Q: The target is an OmpH family outer membrane protein from Phaeodactylibacter, with this sequence: MRIRLGTFIAVAIALACAPIDNRQPPGSEDVFAVRDSIRNVLLLRLGEAKQAINRRSEMLERKAYSVGSREAKALRAEAAQLEKYYQQLNARSQVLEQDSILGQWFSQQGALEVELLEVSQALGQPF

The starting design is a 65-residue minibinder: SERRELLRRAYERFKELQARYFRRFRRRMEEKARETGDPEEARRTIEAFERYQEEQKDEFRALID

A model of the two together, with the target as the first chain:
Amino acid sequence: MRIRLGTFIAVAIALACAPIDNRQPPGSEDVFAVRDSIRNVLLLRLGEAKQAINRRSEMLERKAYSVGSREAKALRAEAAQLEKYYQQLNARSQVLEQDSILGQWFSQQGALEVELLEVSQALGQPF
Amino acid sequence: SERRELLRRAYERFKELQARYFRRFRRRMEEKARETGDPEEARRTIEAFERYQEEQKDEFRALID
């Protein structure tokens, strides 16, 4: 399955480029306090997805040694795609760990759901 | 298309996350109202936050089309 980077970037950019700050969420201090109670759940979901990618990638690499060259090429292409997903999820985890992201918190959540769903489709399991 | 279907499913999950966020935010504001004795301010803040979330959901949905 080919990656549609343009779609992902457009969603992330649109959410991250919310209109000028005069549309900030009401009760920003209280929004920030609630963020912390949710952040750990999101980081846990990202961690579970990263672990699932690693397990699948190890299986694909092992299988590639035991099949014909055409099938091996397809397995390696899938593993390469999974590595790109891993890097995306890892970058998302790093962003969510920052204390200063309140102004973009909702756009981060939107991008996270797209990224996790792409991984869910690739692996056939929910996150 | 596959891309449009993926975005629709992501939108449903985004909505679920916003609903969870709203329930926790509302609980915090209700707690604050009890501490300050100002339930009307808490109600106005909750309603404003709900409108803000609706705007965020609308912006996400626009990307599907």

Where do they meet?

A: Every structure and outcome here is a computational prediction, and none comes from an assay. The binder's helix 1 lies across two helical stretches of the target, roughly D30 to R45 and W105 to E118. These offer hydrophobic side chains such as V31, V34, I38 and F106, flanked by the acidic D30 and E113. Binder helix 2 meets the target loop from R23 to P26 and also reaches F106.

Q: The first trial is Q56S. In helix 2, the binder's glutamine only grazes target R23 and F106. What happens?

A: Computed binding goes down sharply, and the variant has no reliable pose. Serine may lose that reach or weaken the helix, though such light contacts hardly explain so large a drop.

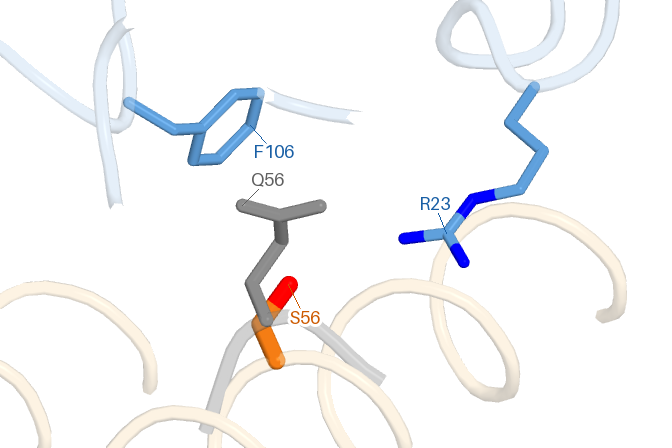
Q56S is laid onto the earlier pose near target R23 and F106, with the old side chain gray, the new one orange and target residues blue. The close-ups each come from a single predicted structure, whose polar contacts are dashed; only those that persist from model to model count as bonds in the text.

Q: What about F25M, in helix 1, where the ring rests against target D30 and V31?

A: It is strongly disfavored by the calculation relative to the start, with no dependable placement. Methionine is hydrophobic too, but its flexible chain probably cannot replace a broad, rigid ring.

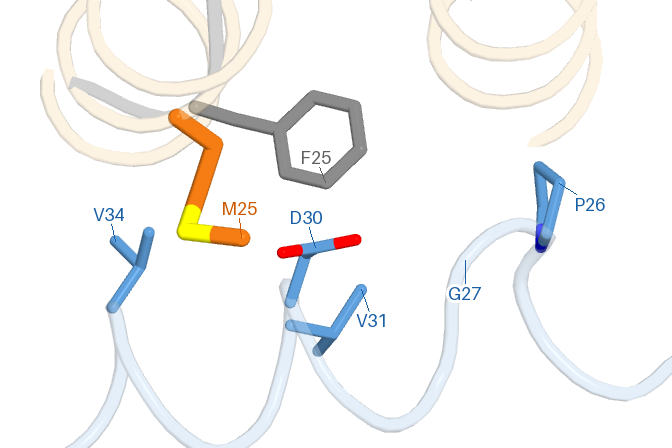
F25M is overlaid on the earlier pose beside target D30, V31 and V34.

Q: Next door, binder R24 lies along target V34 and I38 and hydrogen-bonds to S37. How does R24N fare?

A: Predicted affinity falls steeply, and the pose becomes uncertain. Asparagine is presumably too short to cover the hydrophobic pair and still reach the serine.

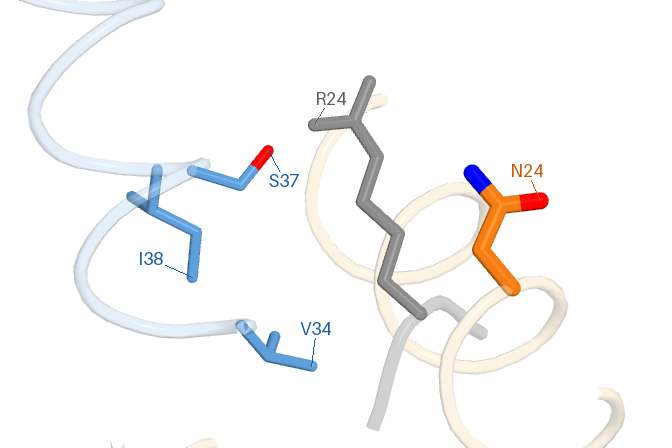
R24N is shown with target V34, S37 and I38.

Q: And Y52A? That helix 2 tyrosine touches the target's R23, Q24, P25, P26 and F106.

A: The variant is far inferior to the start by the score, and no convincing complex emerges. Alanine likely leaves a gap where the ring bridged the target's loop and helix.

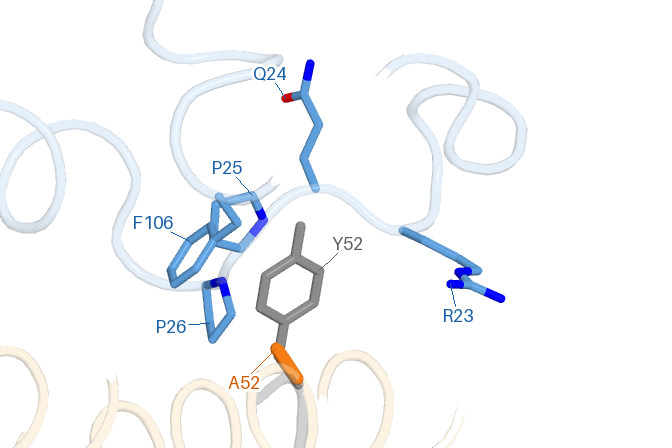
Y52A is placed on the earlier pose, with target R23 through P26 and F106.

Q: F25E puts an acid in place of the ring against target D30 and V31. What follows?

A: A large fall in predicted affinity, without a trustworthy pose. The ring is lost, as with methionine, and the new charge may also repel target D30.

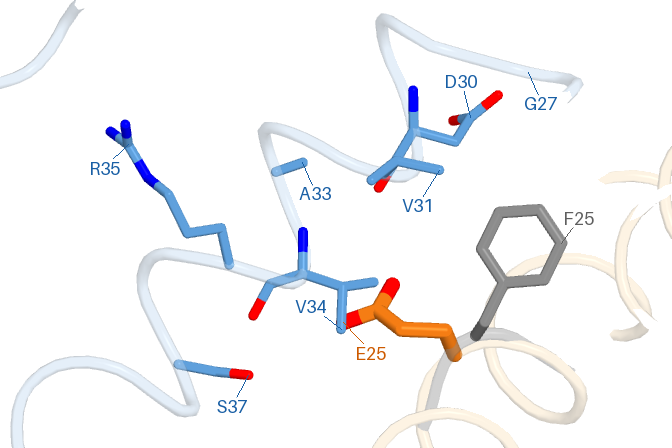
F25E is superimposed on the earlier pose near target D30, V31 and V34.

Q: Binder L63, near the end of helix 2, has no consistent target contact. Does L63I matter?

A: Computed binding goes far down, and the binder cannot be placed with confidence. The contacts do not explain this, although beta-branched isoleucine generally suits helices less well.

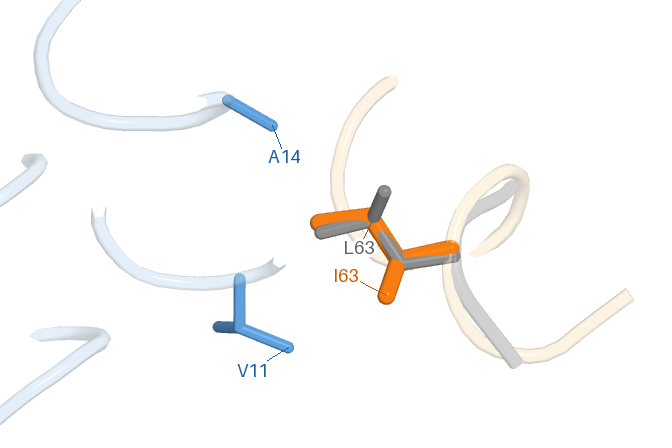
L63I is set on the earlier pose beside target V11 and A14.

Q: R9K keeps a positive charge in helix 1, where arginine leans on target L117. How does it compare?

A: The calculation heavily disfavors it and yields no clear pose. That one contact offers little explanation for the size of the loss.

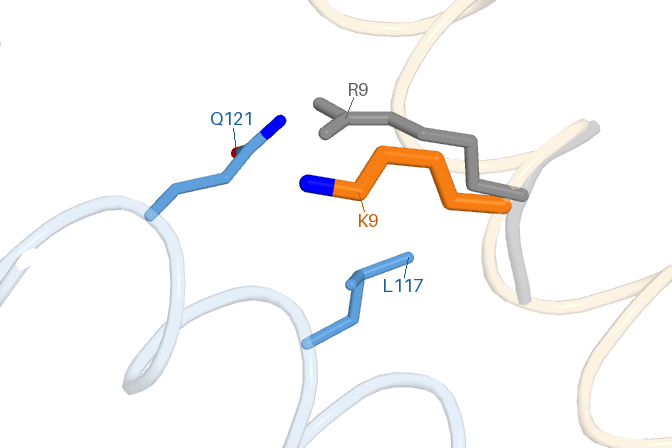
R9K is overlaid on the earlier pose with target L117 and Q121.

Q: A turn earlier, binder L6 sits against target L117 and E118. What does L6S do?

A: Predicted affinity falls a long way, leaving the placement unresolved. Small, polar serine probably gives up the hydrophobic contact with target L117. The starting design remains the running best.

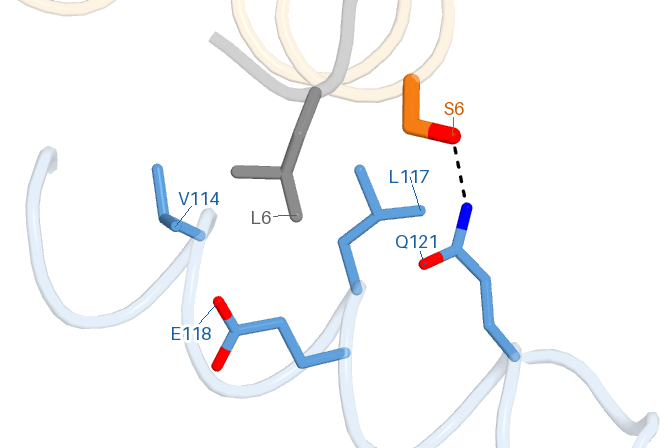
L6S appears with target V114, L117, E118 and Q121.

Q: K57L replaces a helix 2 lysine that has no lasting contact with the target. What is the result?

A: Computed binding goes up greatly, and this becomes the running best. The leucine makes no regular target contact either, but binder E55 gains a salt bridge to target R23, and binder L63 now meets target L15. The benefit seems indirect, perhaps because leucine steadies helix 2 or adjusts how it sits.

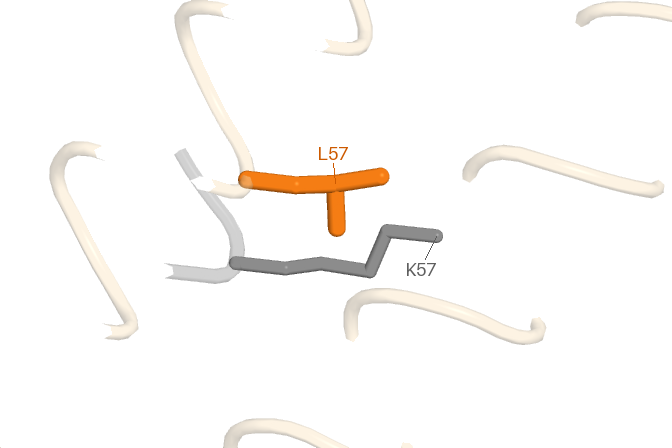
K57L is shown with no target residue near enough to draw.

Q: With K57L carried forward, what about R20E? This helix 1 arginine rests on target I38.

A: It is superior by the score and joins K57L in the running best. Glutamate only brushes target I38. Binder F25 gains contact with target V34, while binder R13 loses target L117. The acid may stabilize its own helix by pairing with the binder's R23 and R24, a turn away.

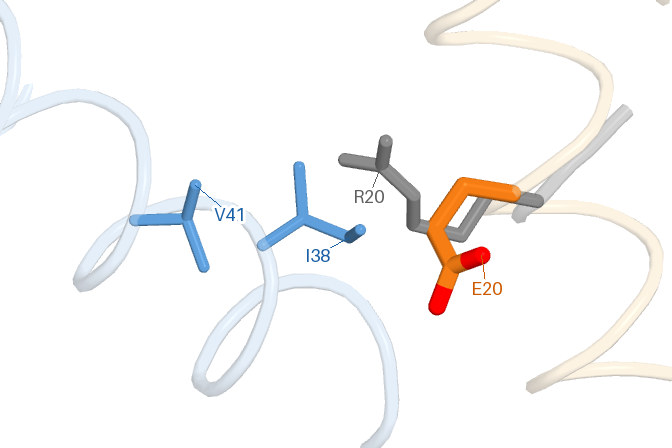
R20E is shown beside target I38 and V41.

Q: On that double variant, F14H changes a helix 1 ring lying over target Q109 and G110. How does it do?

A: Predicted affinity falls. Histidine keeps both contacts, and binder Q53 gains one with target F106, so lost contacts are not the explanation. A more polar ring may be less suited to covering the backbone at the target's glycine.

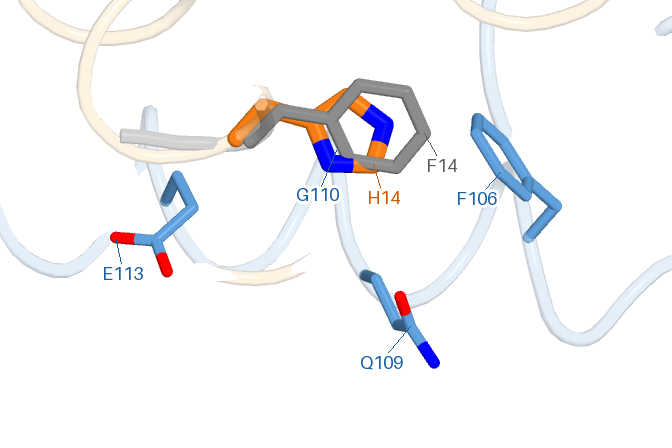
F14H is drawn with target F106, Q109, G110 and E113.

Q: Binder F25 now touches target V34 as well as D30 and V31. What does F25M do in this setting?

A: It is far inferior to the running best by the score, with no settled pose. The same result in both backgrounds suggests that this patch needs the ring's shape.

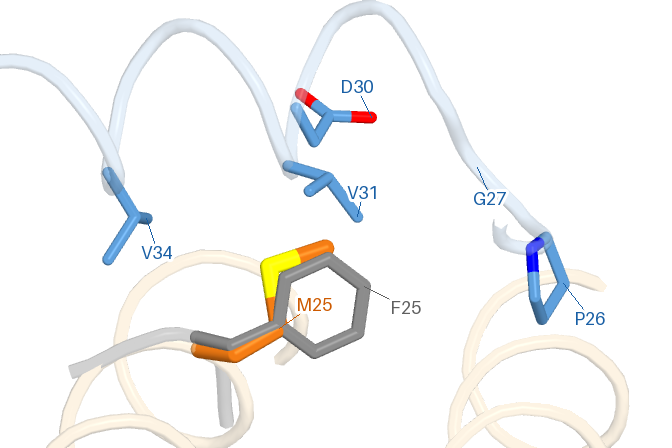
F25M is laid onto the earlier pose among target P26, G27, D30, V31 and V34.

Q: E16A removes a helix 1 acid with no persistent target contact. Any effect?

A: Computed binding stays about level, and the change is not kept. Alanine does not engage the target either, so this side chain probably contributes little.

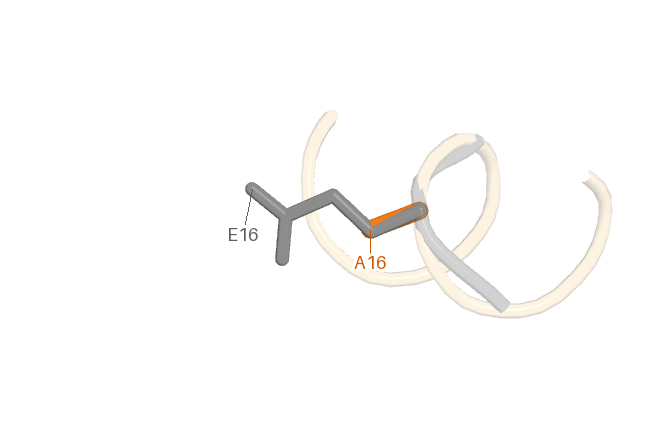
E16A is pictured without target residues, as none is close enough.

Q: Binder Q18, in helix 1, touches target F106 and hydrogen-bonds to Q109. What about Q18M?

A: The calculation disfavors it. Methionine keeps the contact with target F106 but loses the hydrogen bond, which is the likely cost. A new bond from binder Y21 to the backbone of target R35 apparently does not compensate.

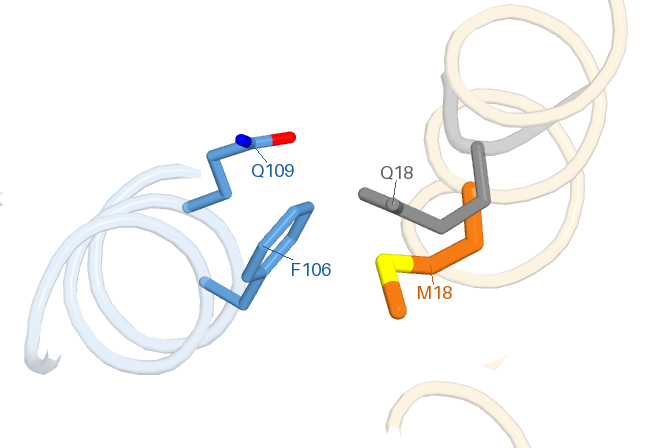
Q18M is shown with target F106 and Q109.

Q: In the running best, binder R9 only skims target L117 and Q121. How does R9Q fare?

A: Predicted affinity is essentially unchanged, so arginine stays. Glutamine skims the same residues, suggesting that the charge is dispensable here. Lysine's large loss comes in the starting design, so the two trials are not directly comparable.

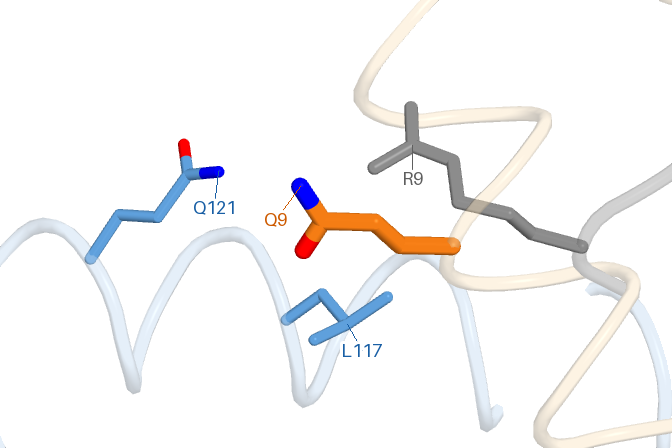
R9Q appears beside target L117 and Q121.

Q: F14L puts an aliphatic side chain where the ring covers target Q109 and G110. What happens?

A: It roughly ties with the running best by the score and is not adopted. Leucine keeps those contacts and adds target F106 and E113. Binder L57 also gains target F106 as binder Y21, F49 and Y52 lose it, and binder R13 regains target L117. Taken with histidine, this suggests that hydrophobicity matters more than aromaticity here.

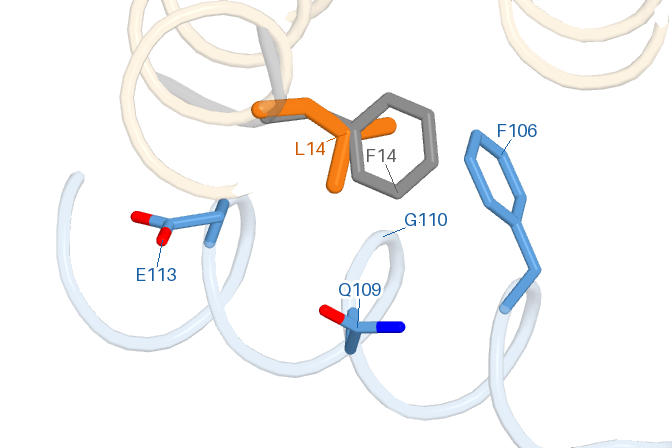
F14L is shown with the old binder laid onto the new pose, near target F106, Q109, G110 and E113.

Q: Binder Y21, in helix 1, contacts target V31, V34, R35, I38 and F106, and hydrogen-bonds to the V31 backbone. And Y21D?

A: Computed binding goes down drastically, and no credible pose remains. Aspartate probably cannot fill that space or reach the backbone, and it would put a charge among largely hydrophobic neighbors.

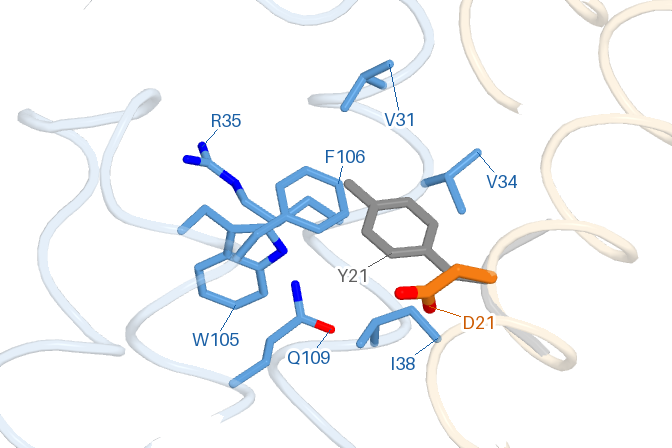
Y21D is overlaid on the earlier pose amid target V31, V34, R35, I38 and F106.

Q: Y52F removes the hydroxyl from a binder ring that now lies against target P25 and F106. What does that do?

A: The calculation has no real preference, and tyrosine is retained. Phenylalanine keeps target F106 but not P25, while binder Y21 picks up target Q109. Given alanine's result in the starting design, the ring seems to matter more than the hydroxyl.

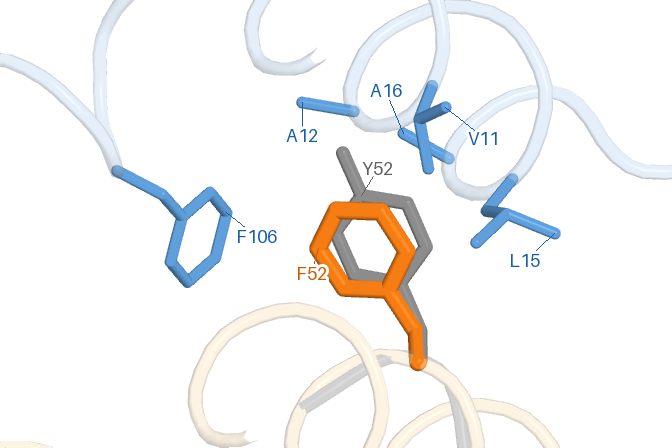
Y52F is drawn with the old binder on the new pose, beside target V11, A12, L15, A16 and F106.

Q: Also in helix 2, binder F49 touches target V31 and F106. How does F49V compare?

A: Predicted affinity falls. Valine scarcely reaches target V31 and loses F106, so it is probably too small to span them. This is despite new contacts from binder R13 to target L117 and binder Q53 to target F106, and a hydrogen bond from binder R24 to the target's S37 backbone.

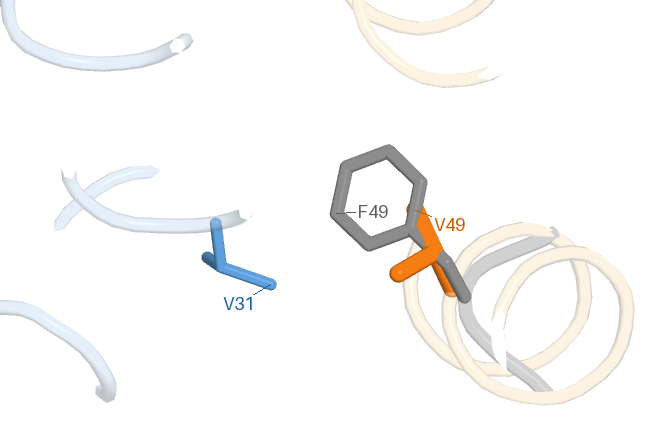
F49V is shown near target V31, with the old binder laid onto the new pose.

Q: Which design is best overall?

A: K57L/R20E, which is far superior to the start by the score and has a confidently predicted interface: SERRELLRRAYERFKELQAEYFRRFRRRMEEKARETGDPEEARRTIEAFERYQEEQLDEFRALID

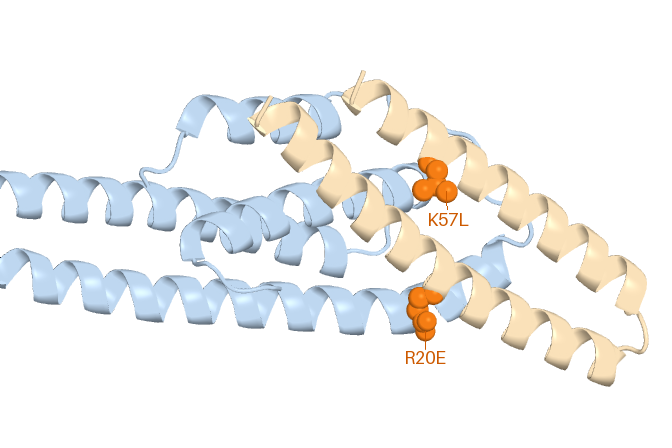
The whole final complex has the target in pale blue and the binder in pale orange, with the K57L and R20E side chains as orange spheres.

Q: What does this target want from a binder?

A: The predictions favor an aromatic core of binder Y21, F25, F49 and Y52 over the target patch formed by V31, V34, I38 and F106. Phenylalanine also serves at 52. Around that core, they favor leucine at binder position 6, phenylalanine or leucine at 14, a glutamine at 18 that bonds to target Q109, and a long arginine at 24 that reaches target S37. Modelled salt bridges join binder R28 and K32 to target D30, binder R13 to target E113, and binder E55 to target R23, though no trial changes those residues.

Both gains in computed binding, leucine at binder position 57 and glutamate at 20, come from side chains with little or no target contact, so supporting positions deserve attention. The predictions disfavor replacing the core rings with smaller, flexible or acidic side chains, putting histidine at 14, or giving up the hydrogen bond at 18. They also argue against assuming that a conservative change is safe, since L63I and R9K each sharply lower the starting design's predicted affinity.